Target, a DinB-like domain-containing protein from Bacteroidota: MQYSIKYIKKTRELFLNLINELSIEQLNKIPEGFNNNIIWNFGHIVVGTQLLAYVRTGVKPDLNVQFREKFQSGSKPESFISQEEINMLKEQLISTISQIEEDEKNHVFANMIPCSTNTYGYEMKTFDEVLTCIQSHESLHYGYARAQKKLLAPNP

Starting binder, an 84-residue minibinder: SFSYADIAALSPEELKLFAVMMKAAREAKEKREEDPDYDDADGLSSNPELSKKIRALAKKLSVAQQRKVYRIFNARVAELGLNS

Folding the sequences together gives this model.
């Protein structure tokens, strides 16, 4: 298993555990000092990883990414995310990293084009570099979600 | 590396997509300069109207054309420092 995929899977496992500890009201709460909430950060790694791995690399530039408008870069919480939508995101958390791992093994990313992200700025020419970026980016958003949790009202 | 010859070779529809993507990149950089805590990490567009326009223009192009535009866009953004 490629090392970045191992850590991405572990971070996603930890994020899923965090989501499962909280009520739907807590997940949707925008804490003081933040522009988004825990469920936004969760949805953002599900959506954002697909956009980077397949669209920005040009491997599948026309990939239809569910929930893109709600969670893509520059979006913000504009509606309450339902339990049904949360459950779909939990399923996609697992399926999308599994699909990336399968596609990596099958050399799907071999013809990617060089790309970069706004956050890190490095030009990435190989998919290993893209996976390193994804690992760092997902950990960043998991860290935000943990900080947001600290600002939530304690459970009664 | 970036090449102006690559831009000159774009078809009119490819150039429209490239131009809107460049506008989105400039707006995102301005927003980051105004608010360094602003999170736009996946980098395509922070403006919903530009995001919709980019997708609409891209749908008129083949996958090969989209890849060409993305390659030229990524190179130009890196040259201008719009991805930092």
């Amino acid at each position: 298993m490629q090392y970045s995929i191992k850590y991405i899977k572990k971070t996603r496992e930890l994020f899923l555990n965090l989501i499962n500890e909280l009520s739907i009201e807590q997940l949707n709460k925008i804490p003081e000092g933040f522009n988004n909430n825990i469920i936004w950060n969760f949805g953002h790694i599900v959506v954002g990883t697909q956009l980077l791995a397949y669209v920005r690399t040009g491997v599948k530039p026309d990939l239809n990414v569910q929930f893109r408008e709600k969670f893509q870069s520059g979006s913000k919480p504009e509606s309450f995310i339902s339990q049904e939508e949360i459950n779909m995101l939990k399923e996609q958390l697992i399926s999308t990293i599994s699909q990336i791992e399968e596609d990596e093994k099958n050399h799907v990313f071999a013809n990617m084009i060089p790309c970069s992200t706004n956050t890190y700025g490095y030009e990435m020419k190989t998919f290993d570099e893209v996976l390193t970026c994804i690992q760092s980016h997902e950990s960043l958003h998991y860290g935000y979600a943990r900080a947001q949790k600290k600002l939530l009202a304690p459970n009664p | 590396s970036f090449s102006y010859a690559d831009i000159a070779a774009l078809s009119p529809e490819e150039l429209k997509l490239f131009a809107v993507m460049m506008k989105a990149a400039r707006e995102a950089k301005e927003k980051r300069e105004e608010d360094p805590d602003y999170d736009d990490a996946d980098g395509l567009s922070s403006n919903p109207e530009l995001s919709k326009k980019i997708r609409a223009l891209a749908k008129k192009l083949s996958v090969a054309q989209q890849r060409k535009v993305y390659r030229i866009f990524n190179a130009r953004v890196a040259e201008l420092g719009l991805n930092s």

The target's site combines helical residues, including Leu52, Arg56, Arg68, Glu69, His137 and His141, with loops around Pro61, Ser73 and Asn118. The binder meets it mainly through the loop around its Asp42, helix 3 and helix 4. All structures and binding effects here are computed predictions, not experimental measurements.

Round 1 makes D40Y, A41M and S84E. Binder Asp40 rests on target Ser73, Ala41 on Thr119 and His137, and Ser84 grazes Asn118. Summary for this set: a predicted neutral change, so the start remains the running best. Tyr40 only brushes target Thr119, while Met41 and Glu84 find no lasting partner, so the added bulk seems to buy nothing.

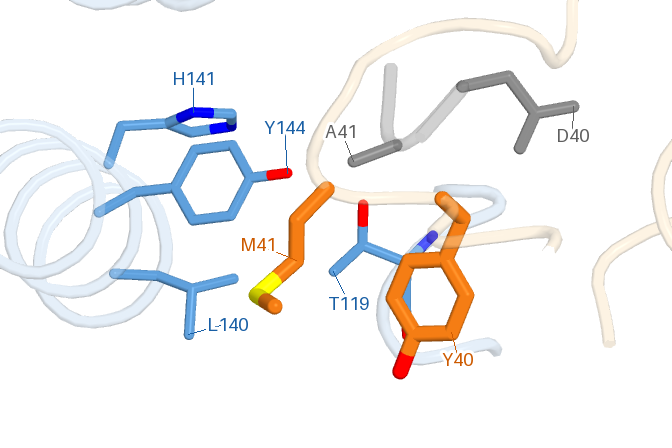
A41M and D40Y near target Thr119 and His141, with old side chains gray, new ones orange and target residues blue. Each close-up shows one of several predicted models, with close polar atoms joined by dashes; the description keeps to bonds found in a majority of the models.

Round 2 makes R32E and D39V. Binder Arg32 lies against target Asn118, and Asp39 hydrogen-bonds to His141. Relative to the running best, this pair probably binds the same, and it is set aside. Glu32 makes only glancing contact, but Val39 packs against target Thr119 and Leu140, perhaps offsetting the lost hydrogen bond.

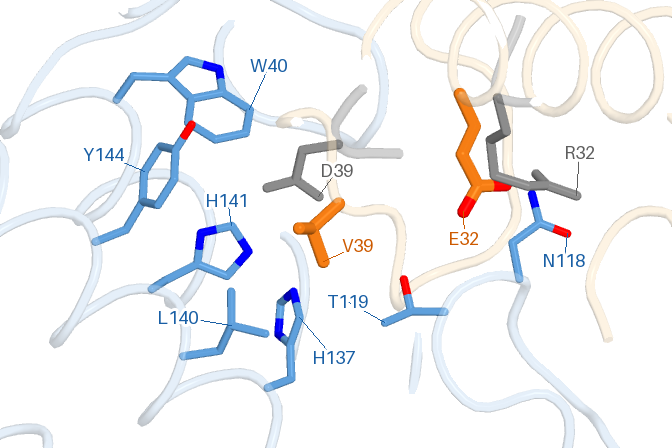
D39V and R32E near target Asn118, Thr119, Leu140 and His141.

Round 3 makes L44R, R55E and R71A. Binder Leu44 touches target Arg56, and Arg71 touches Ile113. Binder Arg55 leans on target Arg68, despite their like charges, and forms a salt bridge with Glu69. If the binder takes on these mutations, its engagement will likely be impaired, so they are dropped. No reliable pose emerges. Charge repulsion at positions 44 and 55 is a plausible cause, but the mutations cannot be separated.

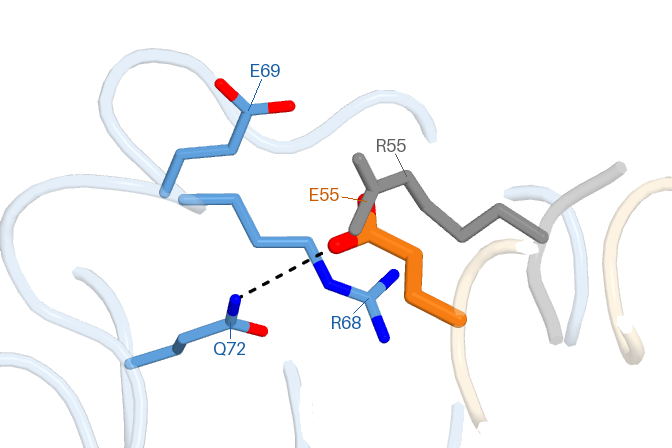
R55E with target Arg68, Glu69 and Gln72.

Round 4 makes D40T and R67Y. Binder Asp40 touches target Ser73, while Arg67 hydrogen-bonds to the backbone of Gly58 and Asn111. Predicted binding verdict: worsened, and the pair is discarded. The binder's placement becomes uncertain. Tyrosine may be unable to replace arginine's spread of hydrogen-bond donors, though D40T could also contribute.

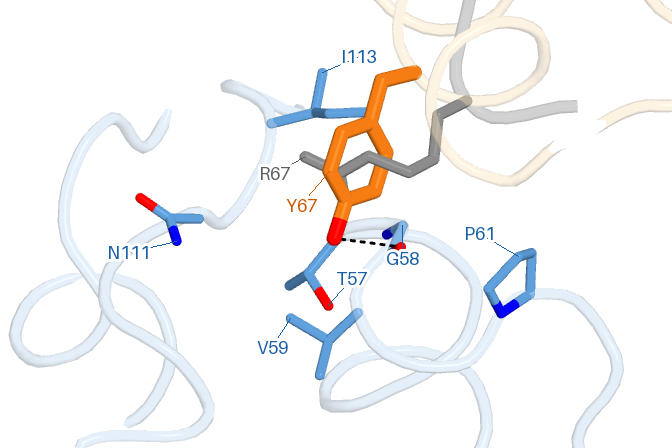
R67Y with target Gly58, Asn111 and Ile113.

Round 5 makes A28L and Y38F. Binder Ala28 has no regular partner, and Tyr38 skims target Gly74. Here's my read: probably no real difference in affinity, so neither is kept. Leu28 reaches target Asn118 and Phe38 settles on Gly74, but this extra packing apparently adds little.

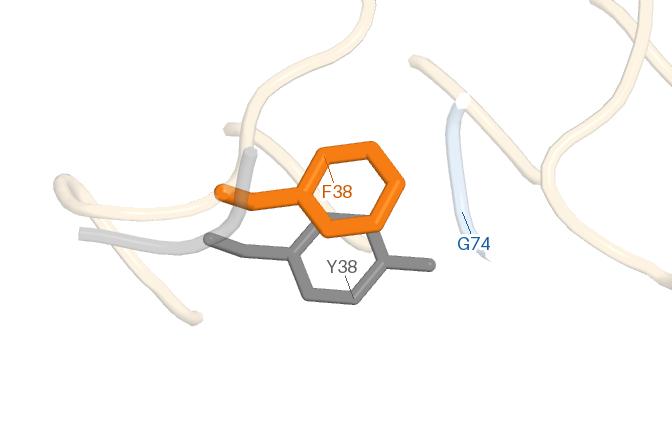
Y38F beside target Gly74.

Round 6 makes D40S and R55W, replacing the binder residues that touch target Ser73 and the Arg68–Glu69 pair, respectively. Summary for these mutations: a predicted setback, and the start stands. The model gives no dependable pose. Tryptophan cannot form the salt bridge to target Glu69, which may matter, though position 40 loses its charge too.

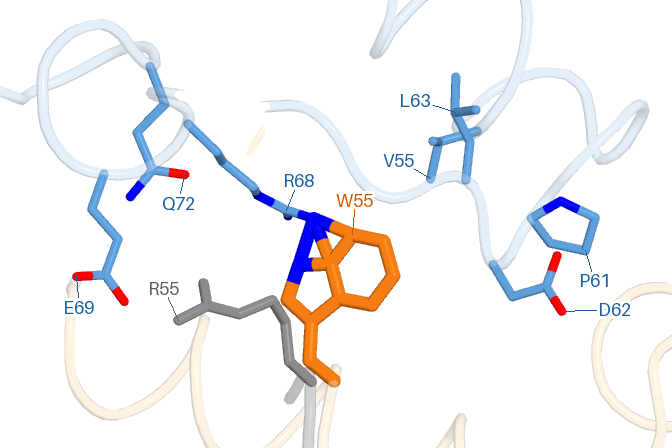
R55W with target Arg68, Glu69 and Gln72.

Round 7 makes A28N and S84L. Binder Ala28 makes no stable contact, and Ser84 just reaches target Asn118. Relative to the running best, this variant probably binds about equally, and it is not retained. Both new residues merely graze target Asn118, with Leu84 also brushing Gly121, which suggests that they are peripheral.

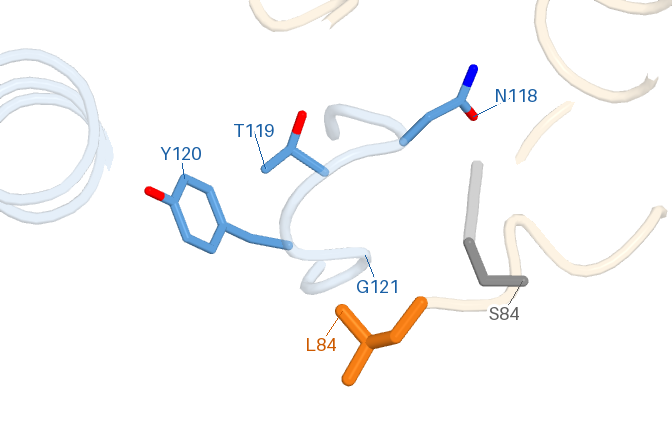
S84L near target Asn118 and Gly121.

Round 8 makes S45G and A78V. Binder Ser45, in the loop, lightly touches target Ser73, while Ala78, in helix 4, has no consistent contact. With these mutations, engagement will likely be greatly enhanced, and this design becomes the running best. Val78 packs against target Glu123, and Gly45 skims Gln72 through Ser75, although binder residues 41, 42 and 44 lose some packing. Valine may extend the helix's contact surface, and glycine may let the loop bend more comfortably, but neither is tested alone.

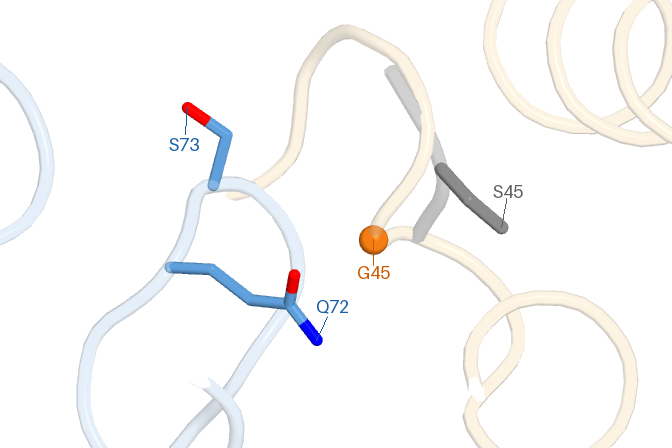
S45G beside target Gln72 and Ser73.

Round 9 makes A28I, D40R and K52E. Binder Ala28 and Lys52 have no settled partners, and Asp40 now only brushes target Ser73 and Gly74. Predicted binding verdict: much worsened, so all are dropped. No trustworthy pose is found. Either charge reversal could be responsible, but the sparse original contacts do not explain the loss.

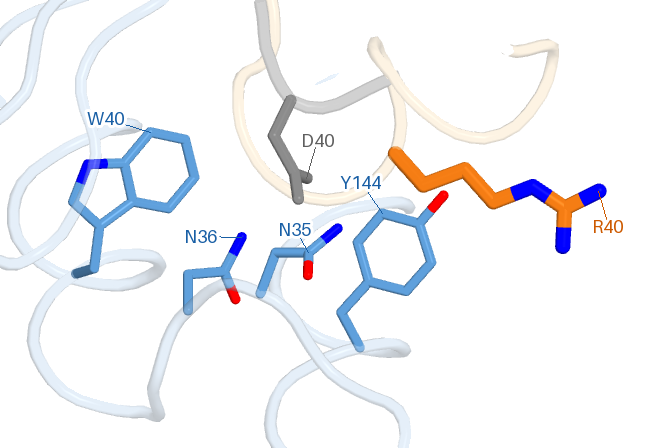
D40R, laid onto the earlier design's pose, near target Asn35, Trp40 and Tyr144.

Round 10 makes A41I and N83D. Binder Ala41 now grazes target Ser73, and Asn83 hydrogen-bonds to Ser116 and the Gly121 backbone. My read: probably a loss in affinity, so the pair is left behind. Yet Ile41 packs against target Gly48, Leu52, Thr117 and His137, and Asp83 still bonds to Ser116 and Gly121. The contacts offer no clear explanation, though the new charge at position 83 is a suspect.

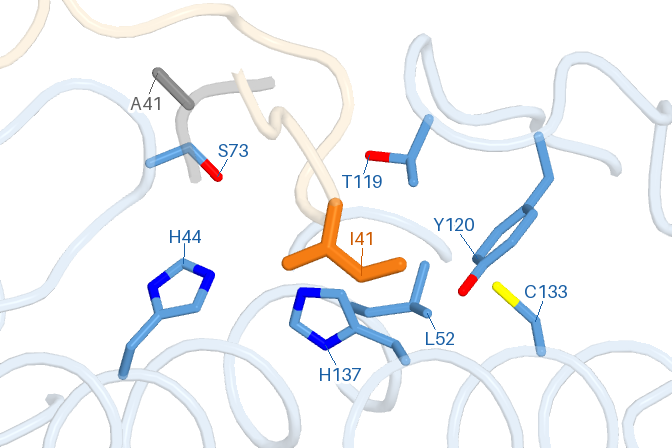
A41I near target Leu52 and His137, with the old binder laid onto the new pose.

Round 11 makes D40S and R55E. Binder Asp40 skims target Ser73 and Gly74, and Arg55 holds its salt bridge to Glu69. Summary for this pair: an expected setback, and it is not adopted. Ser40 bonds through its backbone to target Asn118, while Glu55 faces the like charge of Glu69. Turning attraction into repulsion is a likely cost, although D40S is not isolated.

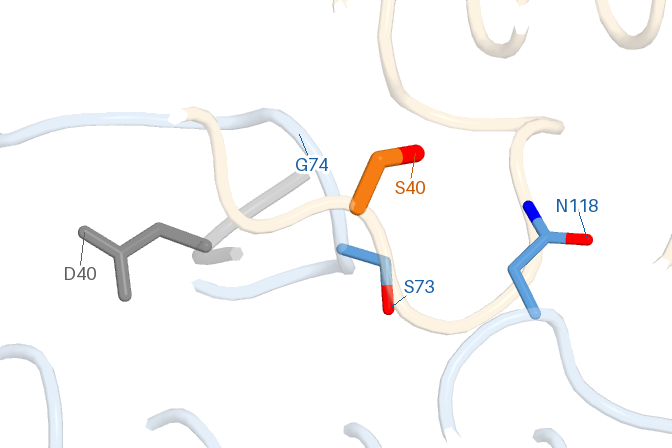
D40S near target Ser73, Gly74 and Asn118, with the old binder laid onto the new pose.

Round 12 makes G45M, V77R and N83D. Binder Gly45 lies lightly along target Gln72 through Ser75, Val77 grazes Ser116, and Asn83 bonds to Ser116 and Gly121. Relative to the running best, this variant probably binds far worse, and it is discarded. Its pose cannot be assigned with confidence. Methionine may crowd the loop where glycine fits, but either new charge could share the blame.

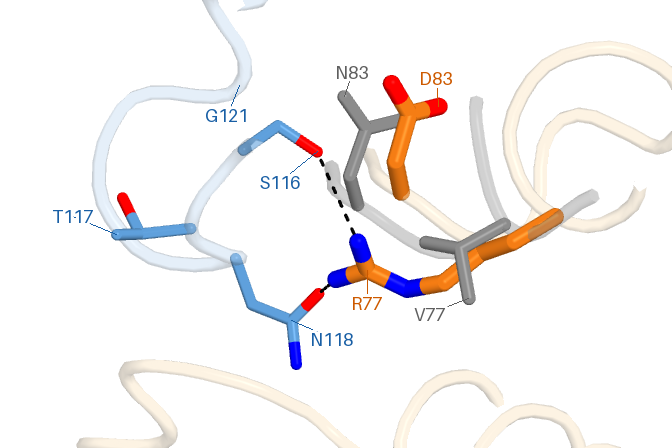
N83D and V77R near target Ser116, Asn118 and Gly121.

Round 13 makes Y38F, A41I and S84Q. Binder Tyr38 currently lacks a stable partner, Ala41 brushes target Ser73, and Ser84 brushes Asn118. If the binder takes on this set, its engagement will likely be enhanced, making this the running best. Phe38 rests on target Gly74, Ile41 packs against Leu52, Tyr120 and His137, and the Gln84 backbone bonds to Asn118. Isoleucine plausibly fills a partly hydrophobic pocket that alanine cannot. It also appears in round 10, so N83D may have masked a benefit there, or its companions may supply the gain here.

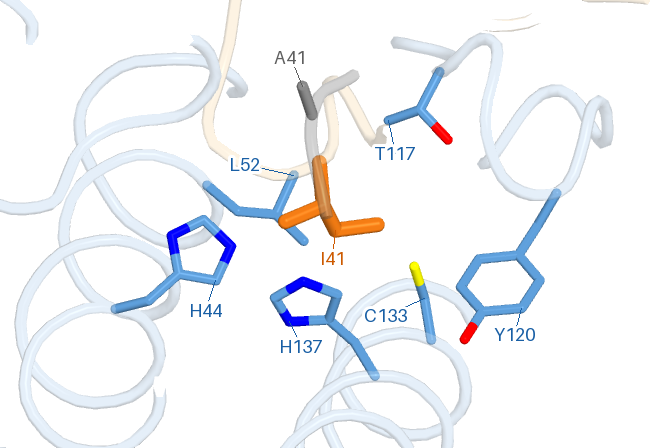
A41I among target Leu52, Tyr120 and His137, with the old binder laid onto the new pose.

Round 14 makes A19E and R32K, both in helix 2. Binder Ala19 has no lasting target contact, while Arg32 packs against target Asn118 and Thr119 and bonds to the Thr119 backbone. Predicted binding verdict: improved, and both mutations join the running best. Glu19 remains without a partner, and Lys32 keeps the backbone bond and the Asn118 contact. Nearby, binder Asp40 gains a salt bridge to target Arg56, and the Ile41 backbone bonds to Thr119. The benefit may therefore be indirect, through a reseated loop.

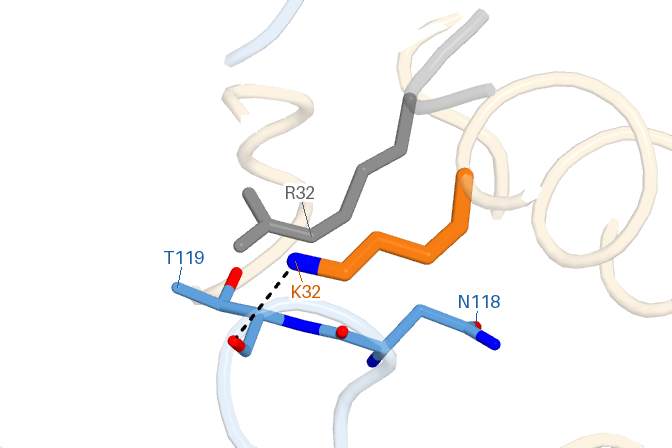
R32K with target Asn118 and Thr119.

Round 15 makes G43Q, R55D and Y70A. Binder Gly43 grazes target Arg56, Arg55 pairs with Glu69, and Tyr70 covers Arg56, Gly58 and Pro61. Here's my read: probably a large loss in affinity, so none is kept. Gln43 bonds to target Asn118 and Asp55 forms a salt bridge with Arg68, but Ala70 scarcely reaches Ile113, and binder Asp40 loses its salt bridge. The new polar contacts apparently cannot make up for the missing ring and the disturbed loop.

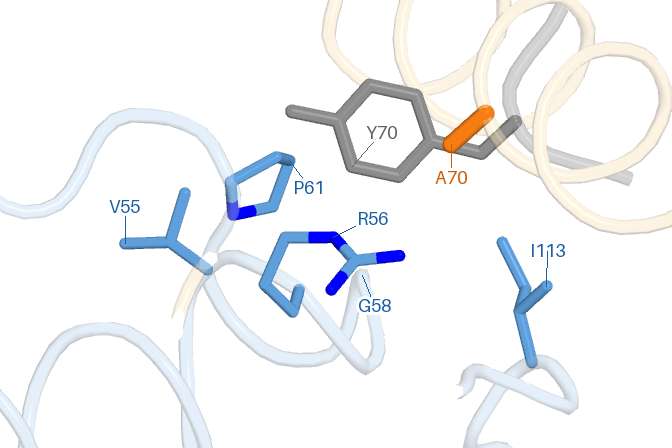
Y70A with target Arg56, Gly58, Pro61 and Ile113.

Round 16 makes A8K, I41F and N83D. Binder Ala8 has no steady partner, Ile41 nestles among target Thr117, Thr119, Tyr120, Cys133 and His137, and Asn83 touches Ser116 and bonds to the Gly121 backbone. Summary for this set: a predicted setback, leaving the running best unchanged. Lys8 finds no partner, Phe41 shifts toward target Gly48, Leu52 and Ile134, and Asp83 bonds to Ser116 instead of Gly121. Binder Asp40 loses its hold on target Arg56. The larger ring may displace the loop, though N83D accompanies a predicted loss every time it appears.

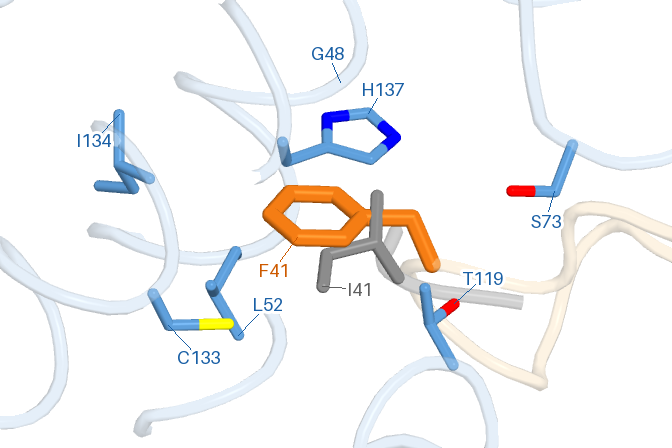
I41F among target Gly48, Leu52, Cys133, Ile134 and His137.

The best design overall comes from round 14 and carries A19E, R32K, Y38F, A41I, S45G, A78V and S84Q. It has a confidently modelled interface and is predicted to bind far better than the start.

Its sequence: SFSYADIAALSPEELKLFEVMMKAAREAKEKKEEDPDFDDIDGLGSNPELSKKIRALAKKLSVAQQRKVYRIFNARVVELGLNQ

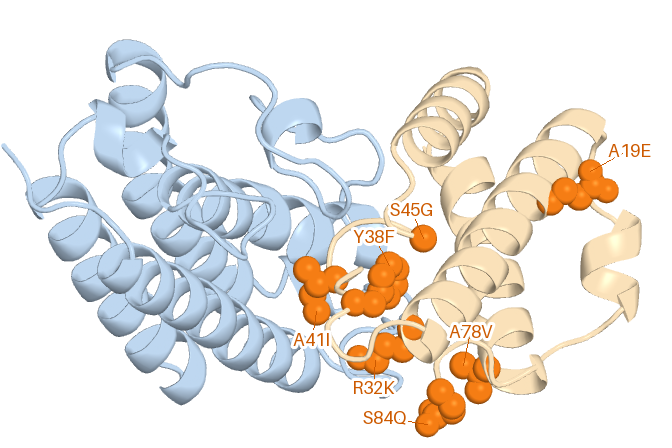
The final complex, with the target pale blue, the binder pale orange and the side chains that differ from the start as orange spheres.

What does this target want? The predictions favor a binder loop that surrounds a medium-sized hydrophobic residue with small acidic ones. Binder Ile41 sits among target Tyr120, Cys133 and His137. Around it, binder Asp39 bonds to target His44, His137 and His141, Asp40 pairs with Arg56, and Asp42 bonds to Ser73. Glycine is favored at binder position 45, and lysine at 32 reaches the target's Thr119 backbone.

Along the binder's later helices, the predictions favor Arg55 opposite target Glu69, Arg67 donating hydrogen bonds to the target backbone, an aromatic ring at 70 over target Arg56 and Pro61, and a small hydrophobic side chain at 78 against target Glu123. In the tail, neutral Asn83 suits target Ser116 and Gly121.

They disfavor acids or tryptophan at binder position 55, aspartate at 83, and serine, threonine or arginine at 40. Methionine at 45, tyrosine at 67, alanine at 70 and phenylalanine at 41 also belong to designs predicted to bind worse. Because every round combines mutations, these preferences remain inferences.